# A minibinder on the surface of a DUF1735 domain

The surface that the binder covered on its target, a DUF1735 domain-containing protein, was made of strands and neighboring loops, with exposed nonpolar side chains among charged ones. The 81-residue minibinder lay against it with a four-stranded sheet and a loop. All structures and effects described here came from a structural model and remain plausible but untested predictions.

Target sequence: MAKFINFNIVGGYDVATGAADASLNGDNLVAVDGILNVKAEAGLGGEYNVVLQLTGGLSCRVTCSTDADATDPAASIPSASNYLALMKKAVNRAITANPGGVKASVILPLDSDDPNIKYDESLRVYWKDILIS

Starting binder sequence: GRIVIDPDDDDFEGISVRYNPKDNFQRVTLRAKTKDKAKARAAAERLVKELEDEIKEAEIRVFRRSSSSPLILTIDVRLLN

In silico complex, binder last:
Amino acid sequence: MAKFINFNIVGGYDVATGAADASLNGDNLVAVDGILNVKAEAGLGGEYNVVLQLTGGLSCRVTCSTDADATDPAASIPSASNYLALMKKAVNRAITANPGGVKASVILPLDSDDPNIKYDESLRVYWKDILIS
Amino acid sequence: GRIVIDPDDDDFEGISVRYNPKDNFQRVTLRAKTKDKAKARAAAERLVKELEDEIKEAEIRVFRRSSSSPLILTIDVRLLN
């Protein structure tokens, strides 16, 4: 089991304040031992999120978008019919990975219902923000 | 109907309001004057209750980006009309 999972932010956008924030860009590590459960959900604004229930009464909410630029994630929601389930699966895959002491990055699937598409830059989905509350 | 932040509010400073009329969605982002999450959440719940007749559903989140940063809240609401 990996010791950490990683959320790499591209085109960081502060979802709480509603502003582009390049200082958010880059790796964000979450200790696997601290994760109690995982869910994926749409917020009231429509944006797609993974929510990690953490120890200590904390939760970690990570938001995604189909836009590589630092725009509002609610404007660029994945369109694939089961994408929330795919997000949850991607997180669980990283949690169960055994990388030999290296972090396991949570790789978002392409925004596609077609399992034969393996790479298409226009279908990439990006992590935009991570909030602990 | 929308949540309107009183400029004389003792609990919060307003940072932003975002409104999407197509979805009747509003996000109010506030900085809490307290560092106590429970007090900040209770204050936000009072704001939502003041407008409960106009709100279909609401989500309050309280977070801090570092231990030395102020508490930030989002109040997301779905308006009835």
């Amino acid at each position: 089991m990996a010791k950490f999972i990683n959320f790499n932010i591209v085109g960081g956008y502060d979802v709480a304040t509603g502003a582009a924030d390049a200082s958010l860009n880059g790796d964000n590590l979450v200790a696997v031992d601290g994760i109690l459960n995982v869910k994926a959900e749409a917020g009231l604004g429509g944006e797609y999120n993974v929510v990690l229930q953490l120890t200590g009464g904390l939760s970690c909410r990570v938001t995604c978008s189909t836009d590589a630029d630092a725009t509002d994630p609610a404007a660029s929601i994945p369109s694939a019919s089961n994408y929330l389930a795919l997000m949850k699966k991607a997180v669980n895959r990283a949690i169960t990975a055994n990388p030999g002491g290296v972090k396991a990055s949570v790789i978002l699937p392409l925004d596609s219902d077609d399992p034969n598409i393996k790479y298409d830059e226009s279908l990439r989905v990006y992590w935009k923000d991570i909030l602990i509350s | 109907g929308r949540i309107v932040i009183d400029p004389d509010d003792d609990d919060f400073e307003g940072i932003s309001v975002r409104y999407n009329p197509k979805d009747n969605f509003q996000r109010v982002t506030l900085r809490a004057k307290t560092k106590d999450k429970a007090k900040a959440r209770a204050a936000a719940e009072r704001l939502v209750k003041e407008l409960e007749d106009e709100i279909k559903e609401a989500e309050i989140r309280v977070f801090r980006r570092s231990s030395s940063s102020p508490l930030i809240l989002t109040i997301d609401v779905r308006l009835l009309n």

Each variant carried two mutations in the binder and was compared with the incumbent, the best design up to that point.

## The binder's charged side chains

The first variant changed glutamate 59 to alanine and arginine 65 to histidine. Glu59 had rested against target Leu44, while the loop residue Arg65 had formed salt bridges with target Asp14 and Asp129 and touched Leu131. Predicted affinity decreased sharply, and the binder could not be placed reliably. Histidine, shorter and mostly neutral, may have been a poor partner for the aspartates.

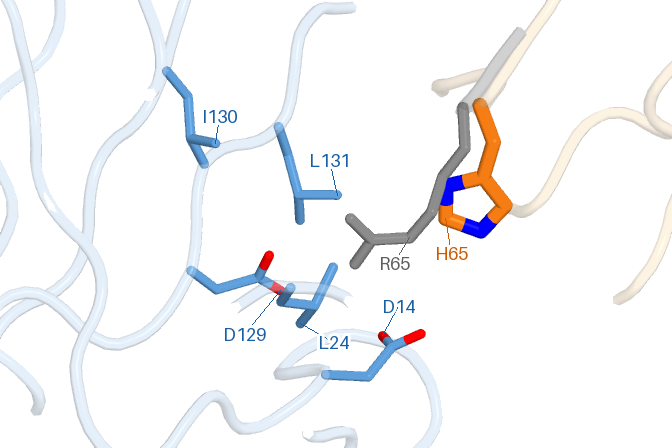
Arginine 65 to histidine, overlaid on the earlier pose near target Asp14 and Asp129, with the old side chain gray, the new orange and target residues blue. Here and below, any dashes link polar atoms that lie close in one sampled model; the text goes by what most predictions agree on, which may be fewer bonds.

Next came arginine 61 to isoleucine on strand 3 and aspartate 76 to glutamate on strand 4. Binder Arg61 had lain against the target's own Arg61, and Asp76 against target Leu44, near Glu47. Computed binding went down steeply, leaving no trustworthy pose. Removing a pairing of positive charges might have helped, so the contacts left this unexplained.

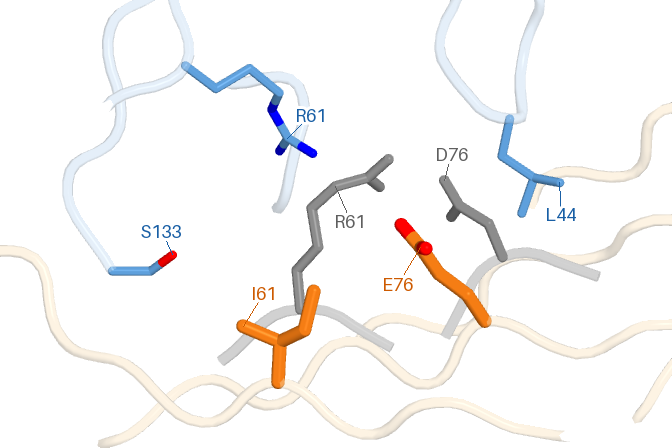
Aspartate 76 to glutamate and arginine 61 to isoleucine, with target Leu44, Arg61 and Ser133.

Arginine 65 to leucine replaced the aspartates' partner, alongside isoleucine 72 to glutamate, on strand 4 without lasting target contact. The variant was predicted to bind far more weakly, and its position was uncertain. Leucine cannot form salt bridges, though a charge at 72 could also have disturbed the fold.

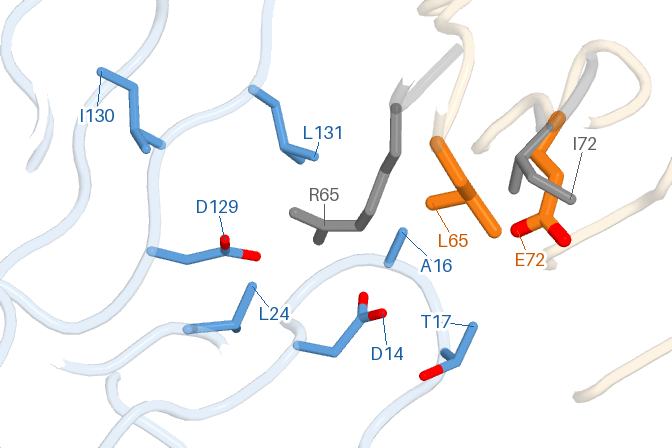
Arginine 65 to leucine and isoleucine 72 to glutamate, overlaid on the earlier pose near target Asp14, Ala16 and Asp129.

Lysine 37 to threonine was paired with arginine 78 to tyrosine. Lys37, on the helix, had grazed target Leu58 and Ser133, and Arg78 had hydrogen-bonded to the backbone of target Leu44. The pair was predicted to destabilize the complex greatly, and no dependable arrangement emerged. A rigid ring may have fitted that target loop poorly.

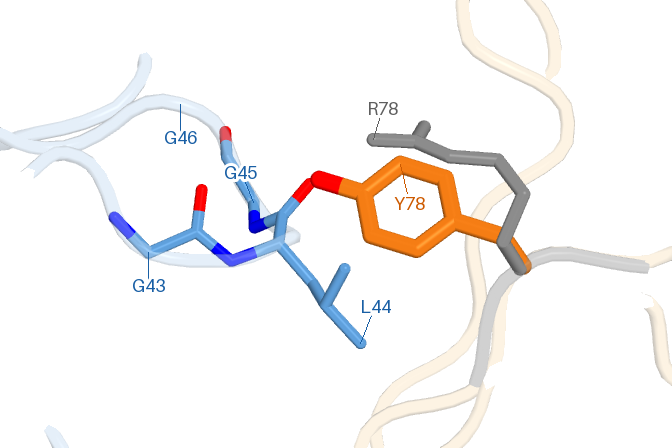
Arginine 78 to tyrosine, overlaid on the earlier pose beside target Leu44 and Gly45.

Glutamate 59 to leucine and aspartate 76 to methionine replaced two acids that leaned on target Leu44. This variant was far inferior by the score, with no credible placement. Nonpolar groups would seem to suit a leucine, but the acids may have balanced the binder's nearby arginines.

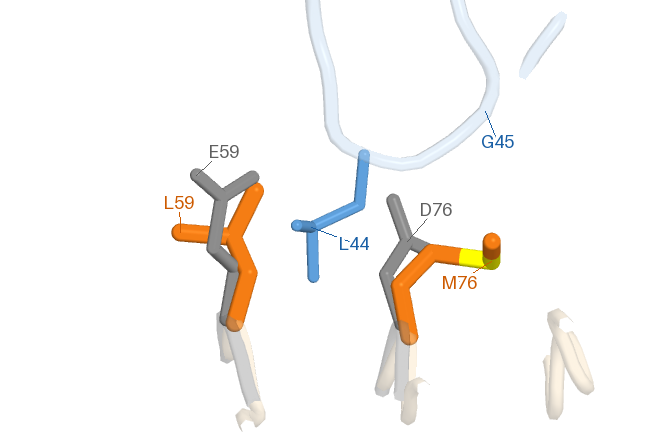
Aspartate 76 to methionine and glutamate 59 to leucine, overlaid on the earlier pose at target Leu44 and Gly45.

## The sheet opposite target Ala16, Arg61 and Leu131

Serine 68 to glycine altered a loop residue with no steady target contact, and threonine 74 to methionine a strand 4 residue touching target Ala16. Predicted affinity increased, and this variant became the incumbent. Met74 reached target Val15 and Leu131 as well as Ala16, while Gly68 made no lasting contact. The longer side chain probably buried more nonpolar surface, although glycine could have eased the loop.

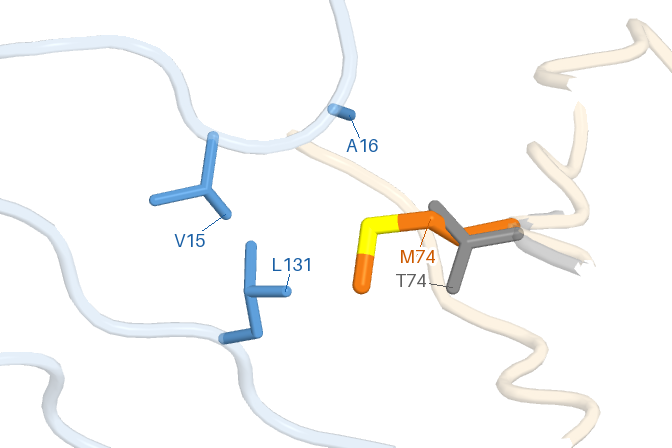
Threonine 74 to methionine, with target Val15, Ala16 and Leu131.

Arginine 61 to leucine, opposite target Arg61, came with valine 62 to phenylalanine, where valine had brushed target Ser133. Computed binding was essentially unchanged, so the incumbent stayed. Leu61 met target Leu131, and Phe62 only skimmed Ile132 and Ser133. Binder Arg27 now approached target Arg61 and binder Lys37 lost contact with Ser133, perhaps offsetting any gain.

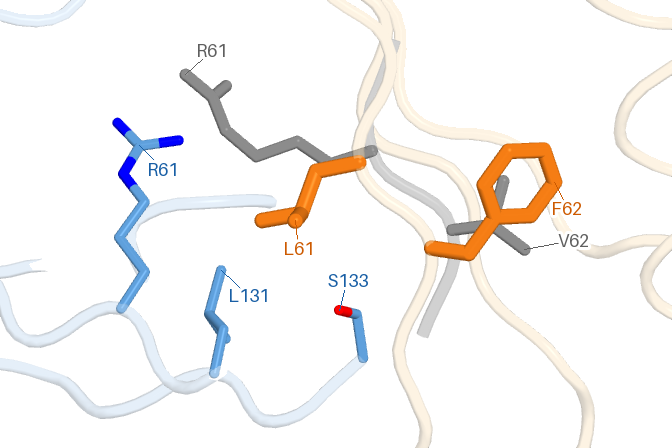
Arginine 61 to leucine and valine 62 to phenylalanine, with target Arg61, Leu131 and Ser133.

Serine 16 to lysine replaced a strand 1 residue hydrogen-bonded to the backbone of target Ala16, and arginine 61 to methionine replaced the charge facing target Arg61. The variant was predicted to bind more tightly and took over as incumbent. Lys16 lay against target Thr17, and Met61 against target Arg61 and Leu131, although binder Arg27 moved near that arginine. Neutral, flexible methionine plausibly kept the packing without its predecessor's repulsion, but Lys16 may have contributed.

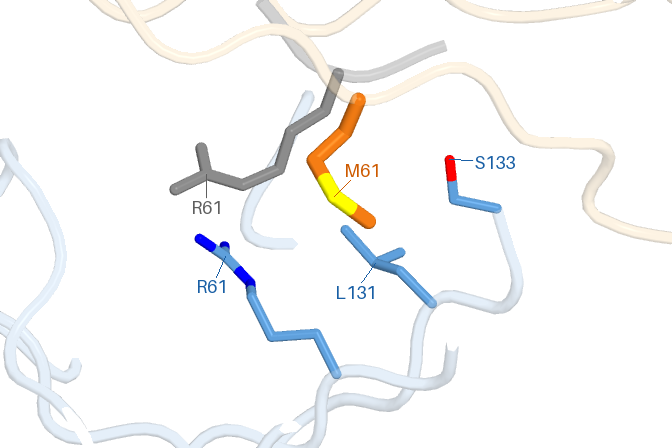
Arginine 61 to methionine, with target Arg61, Leu131 and Ser133.

With Lys16, Met61, Gly68 and Met74 carried forward, the next mutations were arginine 18 to leucine and methionine 61 to arginine. Arg18 had formed a salt bridge with target Asp72, and Met61 had spanned target Arg61 and Leu131. Computed binding went down. Leu18 touched target Gly18 instead, the two Arg61 residues met again, and binder Val62 lost its backbone hydrogen bond to target Ser133. Both the missing bridge and the renewed repulsion were likely costs.

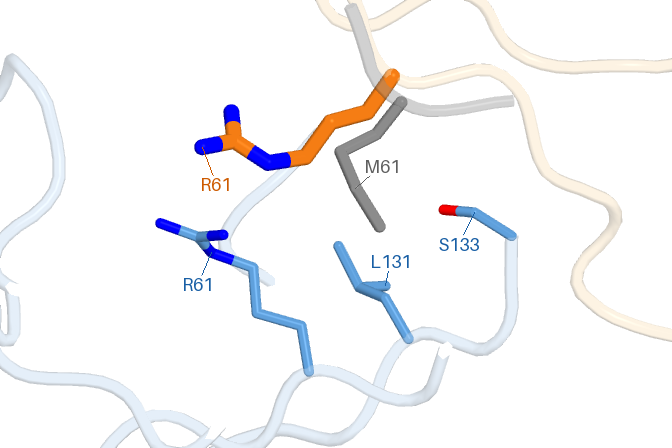
Methionine 61 to arginine, with target Arg61, Leu131 and Ser133.

Leucine 51 to alanine shortened a helix residue with no steady target contact, and methionine 74 to threonine shortened the one covering target Val15, Ala16 and Leu131. Predicted affinity decreased. Thr74 retained only Ala16, and the bond from binder Val62 to target Ser133 disappeared. This supported a role for methionine's reach, though Ala51 may also have loosened the binder's core.

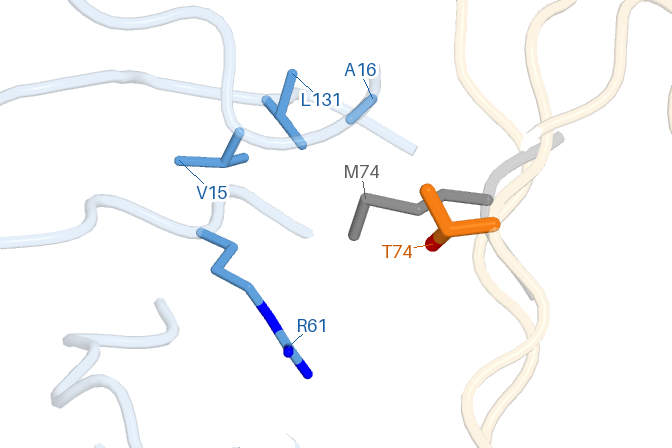
Methionine 74 to threonine, with target Val15, Ala16, Arg61 and Leu131.

Methionine 61 to arginine was then combined with phenylalanine 63 to tyrosine. Both old residues had touched target Leu131, with Met61 also meeting Arg61 and Phe63 meeting Ala16. The variant was predicted to bind much more weakly. Tyr63 kept the ring's contacts and added target Ser133, but the arginines faced each other, Met74 left target Leu131 and Val62 lost its hydrogen bond. Charge and an added hydroxyl may together have disrupted the nonpolar cluster.

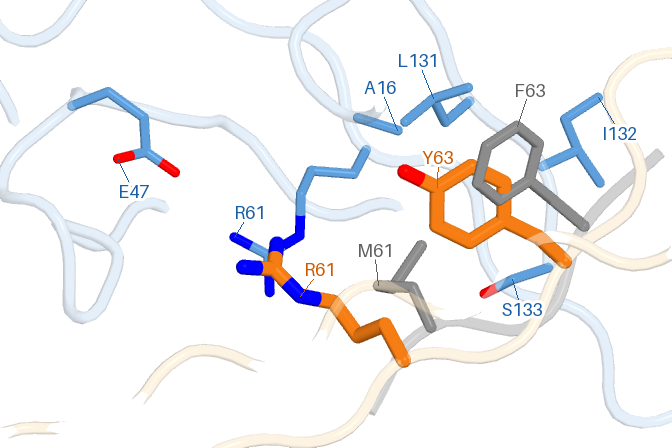
Phenylalanine 63 to tyrosine and methionine 61 to arginine, with target Ala16, Arg61, Leu131 and Ser133.

## The rim and the binder's strand 3

Glutamate 57 to methionine changed a neighbor of target Leu44, and arginine 65 to tyrosine changed the partner of target Asp14 and Asp129. Computed binding fell drastically, and the pose became unreliable. Tyrosine offered the aspartates no positive charge, a likely cause, though not separable from the effect of Met57.

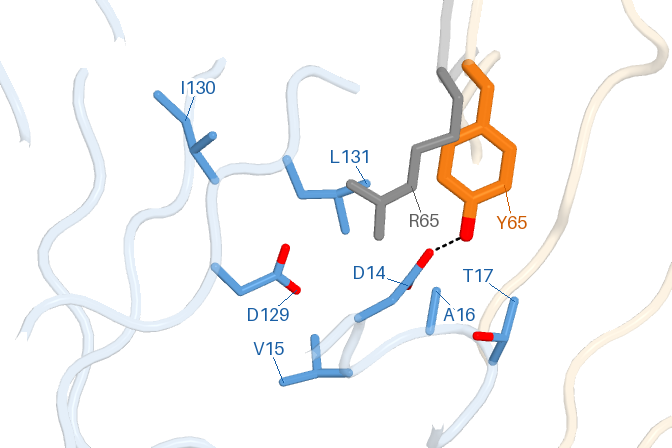
Arginine 65 to tyrosine, with target Asp14, Asp129 and Leu131.

Alanine 58 to serine accompanied arginine 78 to lysine. Ala58 had grazed target Leu44, and Arg78 had bonded to its backbone. Predicted affinity held about level, and the incumbent remained. Ser58 stayed marginal, while Lys78 rested against Leu44 without the hydrogen bond. That bond therefore seemed dispensable, at least with a long, positive side chain in place.

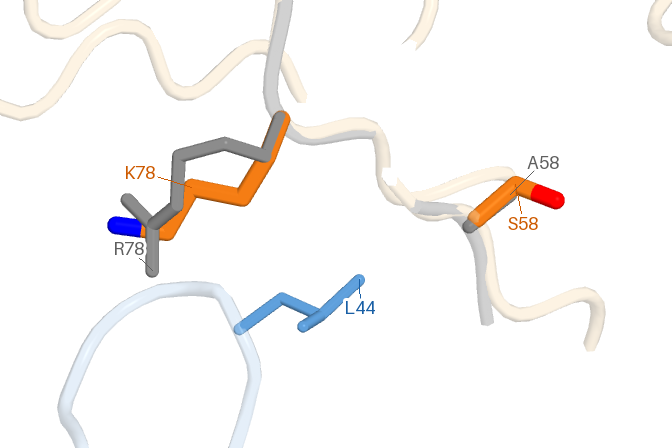
Arginine 78 to lysine and alanine 58 to serine, with target Leu44.

Arginine 18 to isoleucine removed the partner of target Asp72, while valine 77 to lysine altered a strand 4 residue in glancing contact with target Leu44. The variant proved far inferior by the score and could not be positioned with confidence. Isoleucine could not supply the salt bridge, and lysine may have put a charge toward the binder's core.

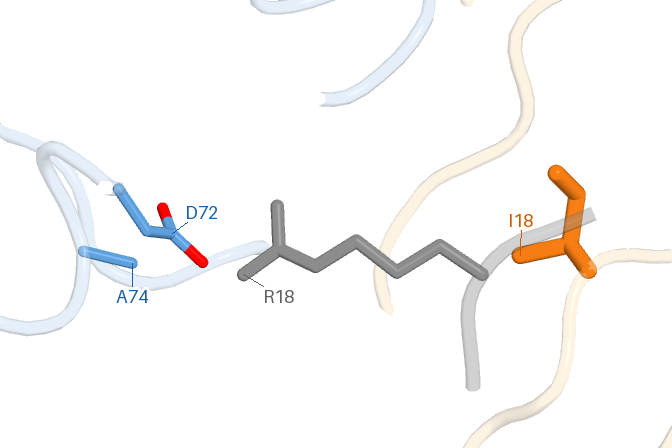
Arginine 18 to isoleucine, overlaid on the earlier pose near target Asp72 and Ala74.

Methionine 61 to arginine returned with phenylalanine 63 to glutamate, replacing residues that covered target Arg61, Ala16 and Leu131. These mutations were predicted to destabilize the complex severely. Binder Arg61 gained a salt bridge with target Glu47 but still faced target Arg61. Glu63 touched target Leu131 and Ser133 but lost Ala16, and Met74 slipped off Leu131. Charging this largely nonpolar patch probably cost more than the bridge repaid.

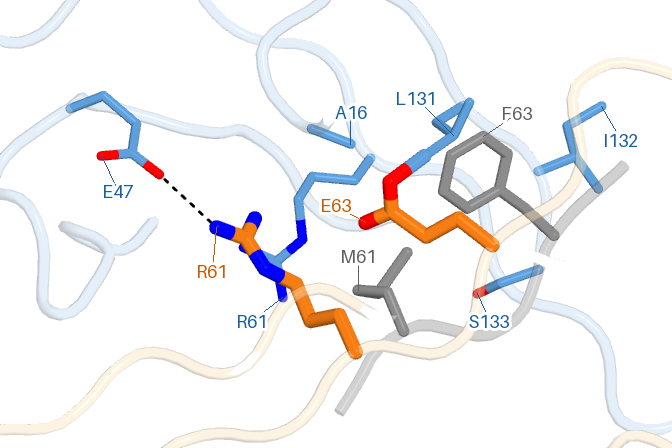
Methionine 61 to arginine and phenylalanine 63 to glutamate, with target Ala16, Glu47, Arg61 and Leu131.

In the loop, arginine 64 to histidine joined arginine 65 to lysine. Arg64 had skimmed target Ile132, and Arg65 had bridged target Asp14 and Asp129. Predicted affinity dropped steeply. His64 remained peripheral, Lys65 paired only with Asp14, and Phe63 lost target Ala16. Charge alone seemed insufficient, since arginine's broad guanidinium group can span partners that lysine's amine cannot.

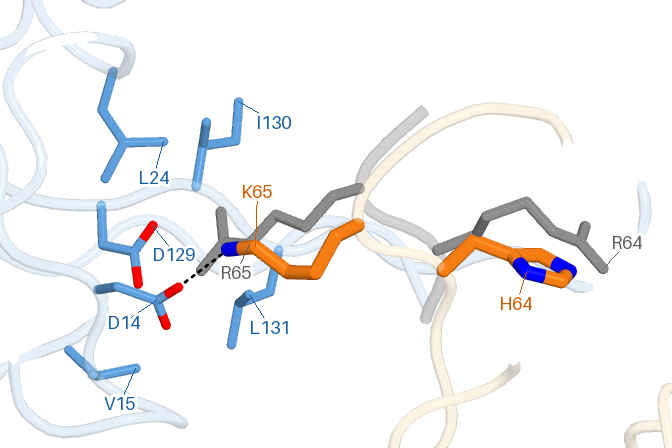
Arginine 65 to lysine and arginine 64 to histidine, with target Asp14, Asp129 and Leu131.

Glutamate 59 to aspartate shortened a neighbor of target Leu44, while arginine 65 to histidine replaced the link to both target aspartates. Computed binding went down. Asp59 kept Leu44 and gained a salt bridge with target Arg61, whereas His65 merely brushed Asp14. The new bridge may have partly compensated for the lost ones.

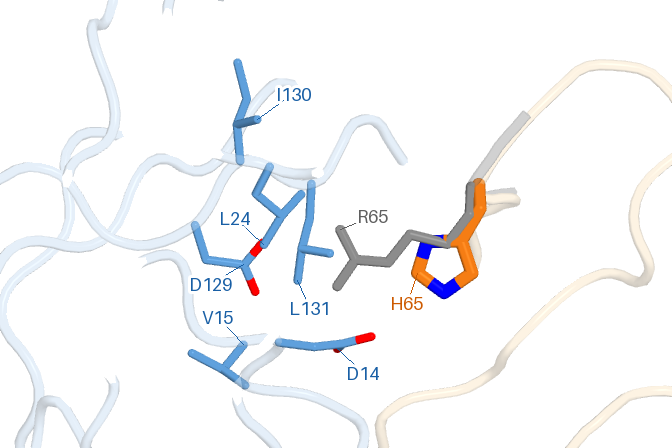
Arginine 65 to histidine, with target Asp14, Asp129 and Leu131.

Valine 62 to glutamate was tried with arginine 65 to lysine. Val62 had made a backbone hydrogen bond to target Ser133, and Arg65 had held target Asp14 and Asp129. The variant was predicted to bind far more weakly. Glu62 kept only a faint contact with Ser133, and Lys65 again missed Asp129. Both losses probably mattered, with glutamate perhaps unsettling the strand.

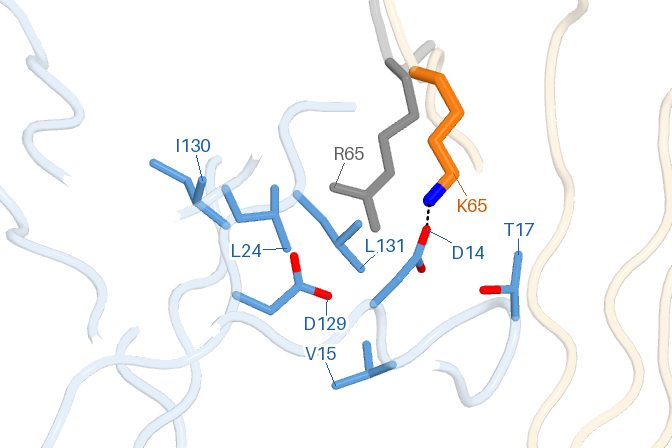
Arginine 65 to lysine, with target Asp14, Asp129 and Leu131.

## The whole interface

The best design carried serine 16 to lysine, arginine 61 to methionine, serine 68 to glycine and threonine 74 to methionine. It was predicted to bind far more tightly than the starting design, with a confidently modelled interface.

Final binder sequence: GRIVIDPDDDDFEGIKVRYNPKDNFQRVTLRAKTKDKAKARAAAERLVKELEDEIKEAEIMVFRRSSGSPLILMIDVRLLN

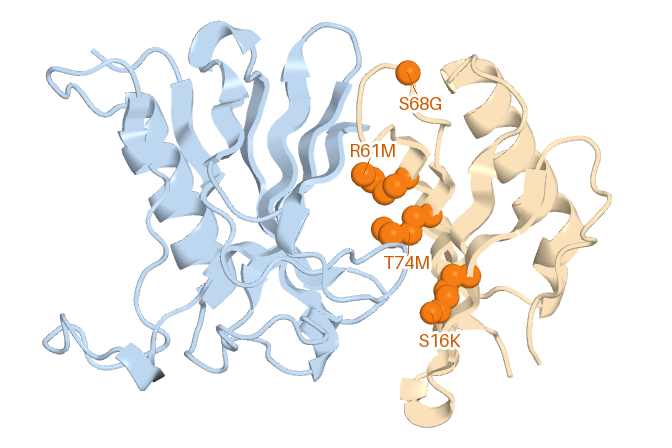
The final complex, with the target pale blue, the binder pale orange and side chains that differ from the start as orange spheres.

Because mutations came in pairs, the lessons for single positions remained inferences. The predictions favored a nonpolar center over target Val15, Ala16 and Leu131, with long, flexible methionines at binder positions 61 and 74 and phenylalanine at 63. Around it, they favored arginine at 65 for target Asp14 and Asp129, and at 18 for target Asp72. Binder Arg27 paired with target Glu47, and Val62 bonded to target Ser133. Beside target Leu44, acids at 57, 59 and 76 were best retained, while 78 accepted arginine or lysine.

The predictions argued against a positive charge at 61 facing the target's arginine, polar groups at 63, a short side chain at 74, and any tested substitute for Arg65, even lysine.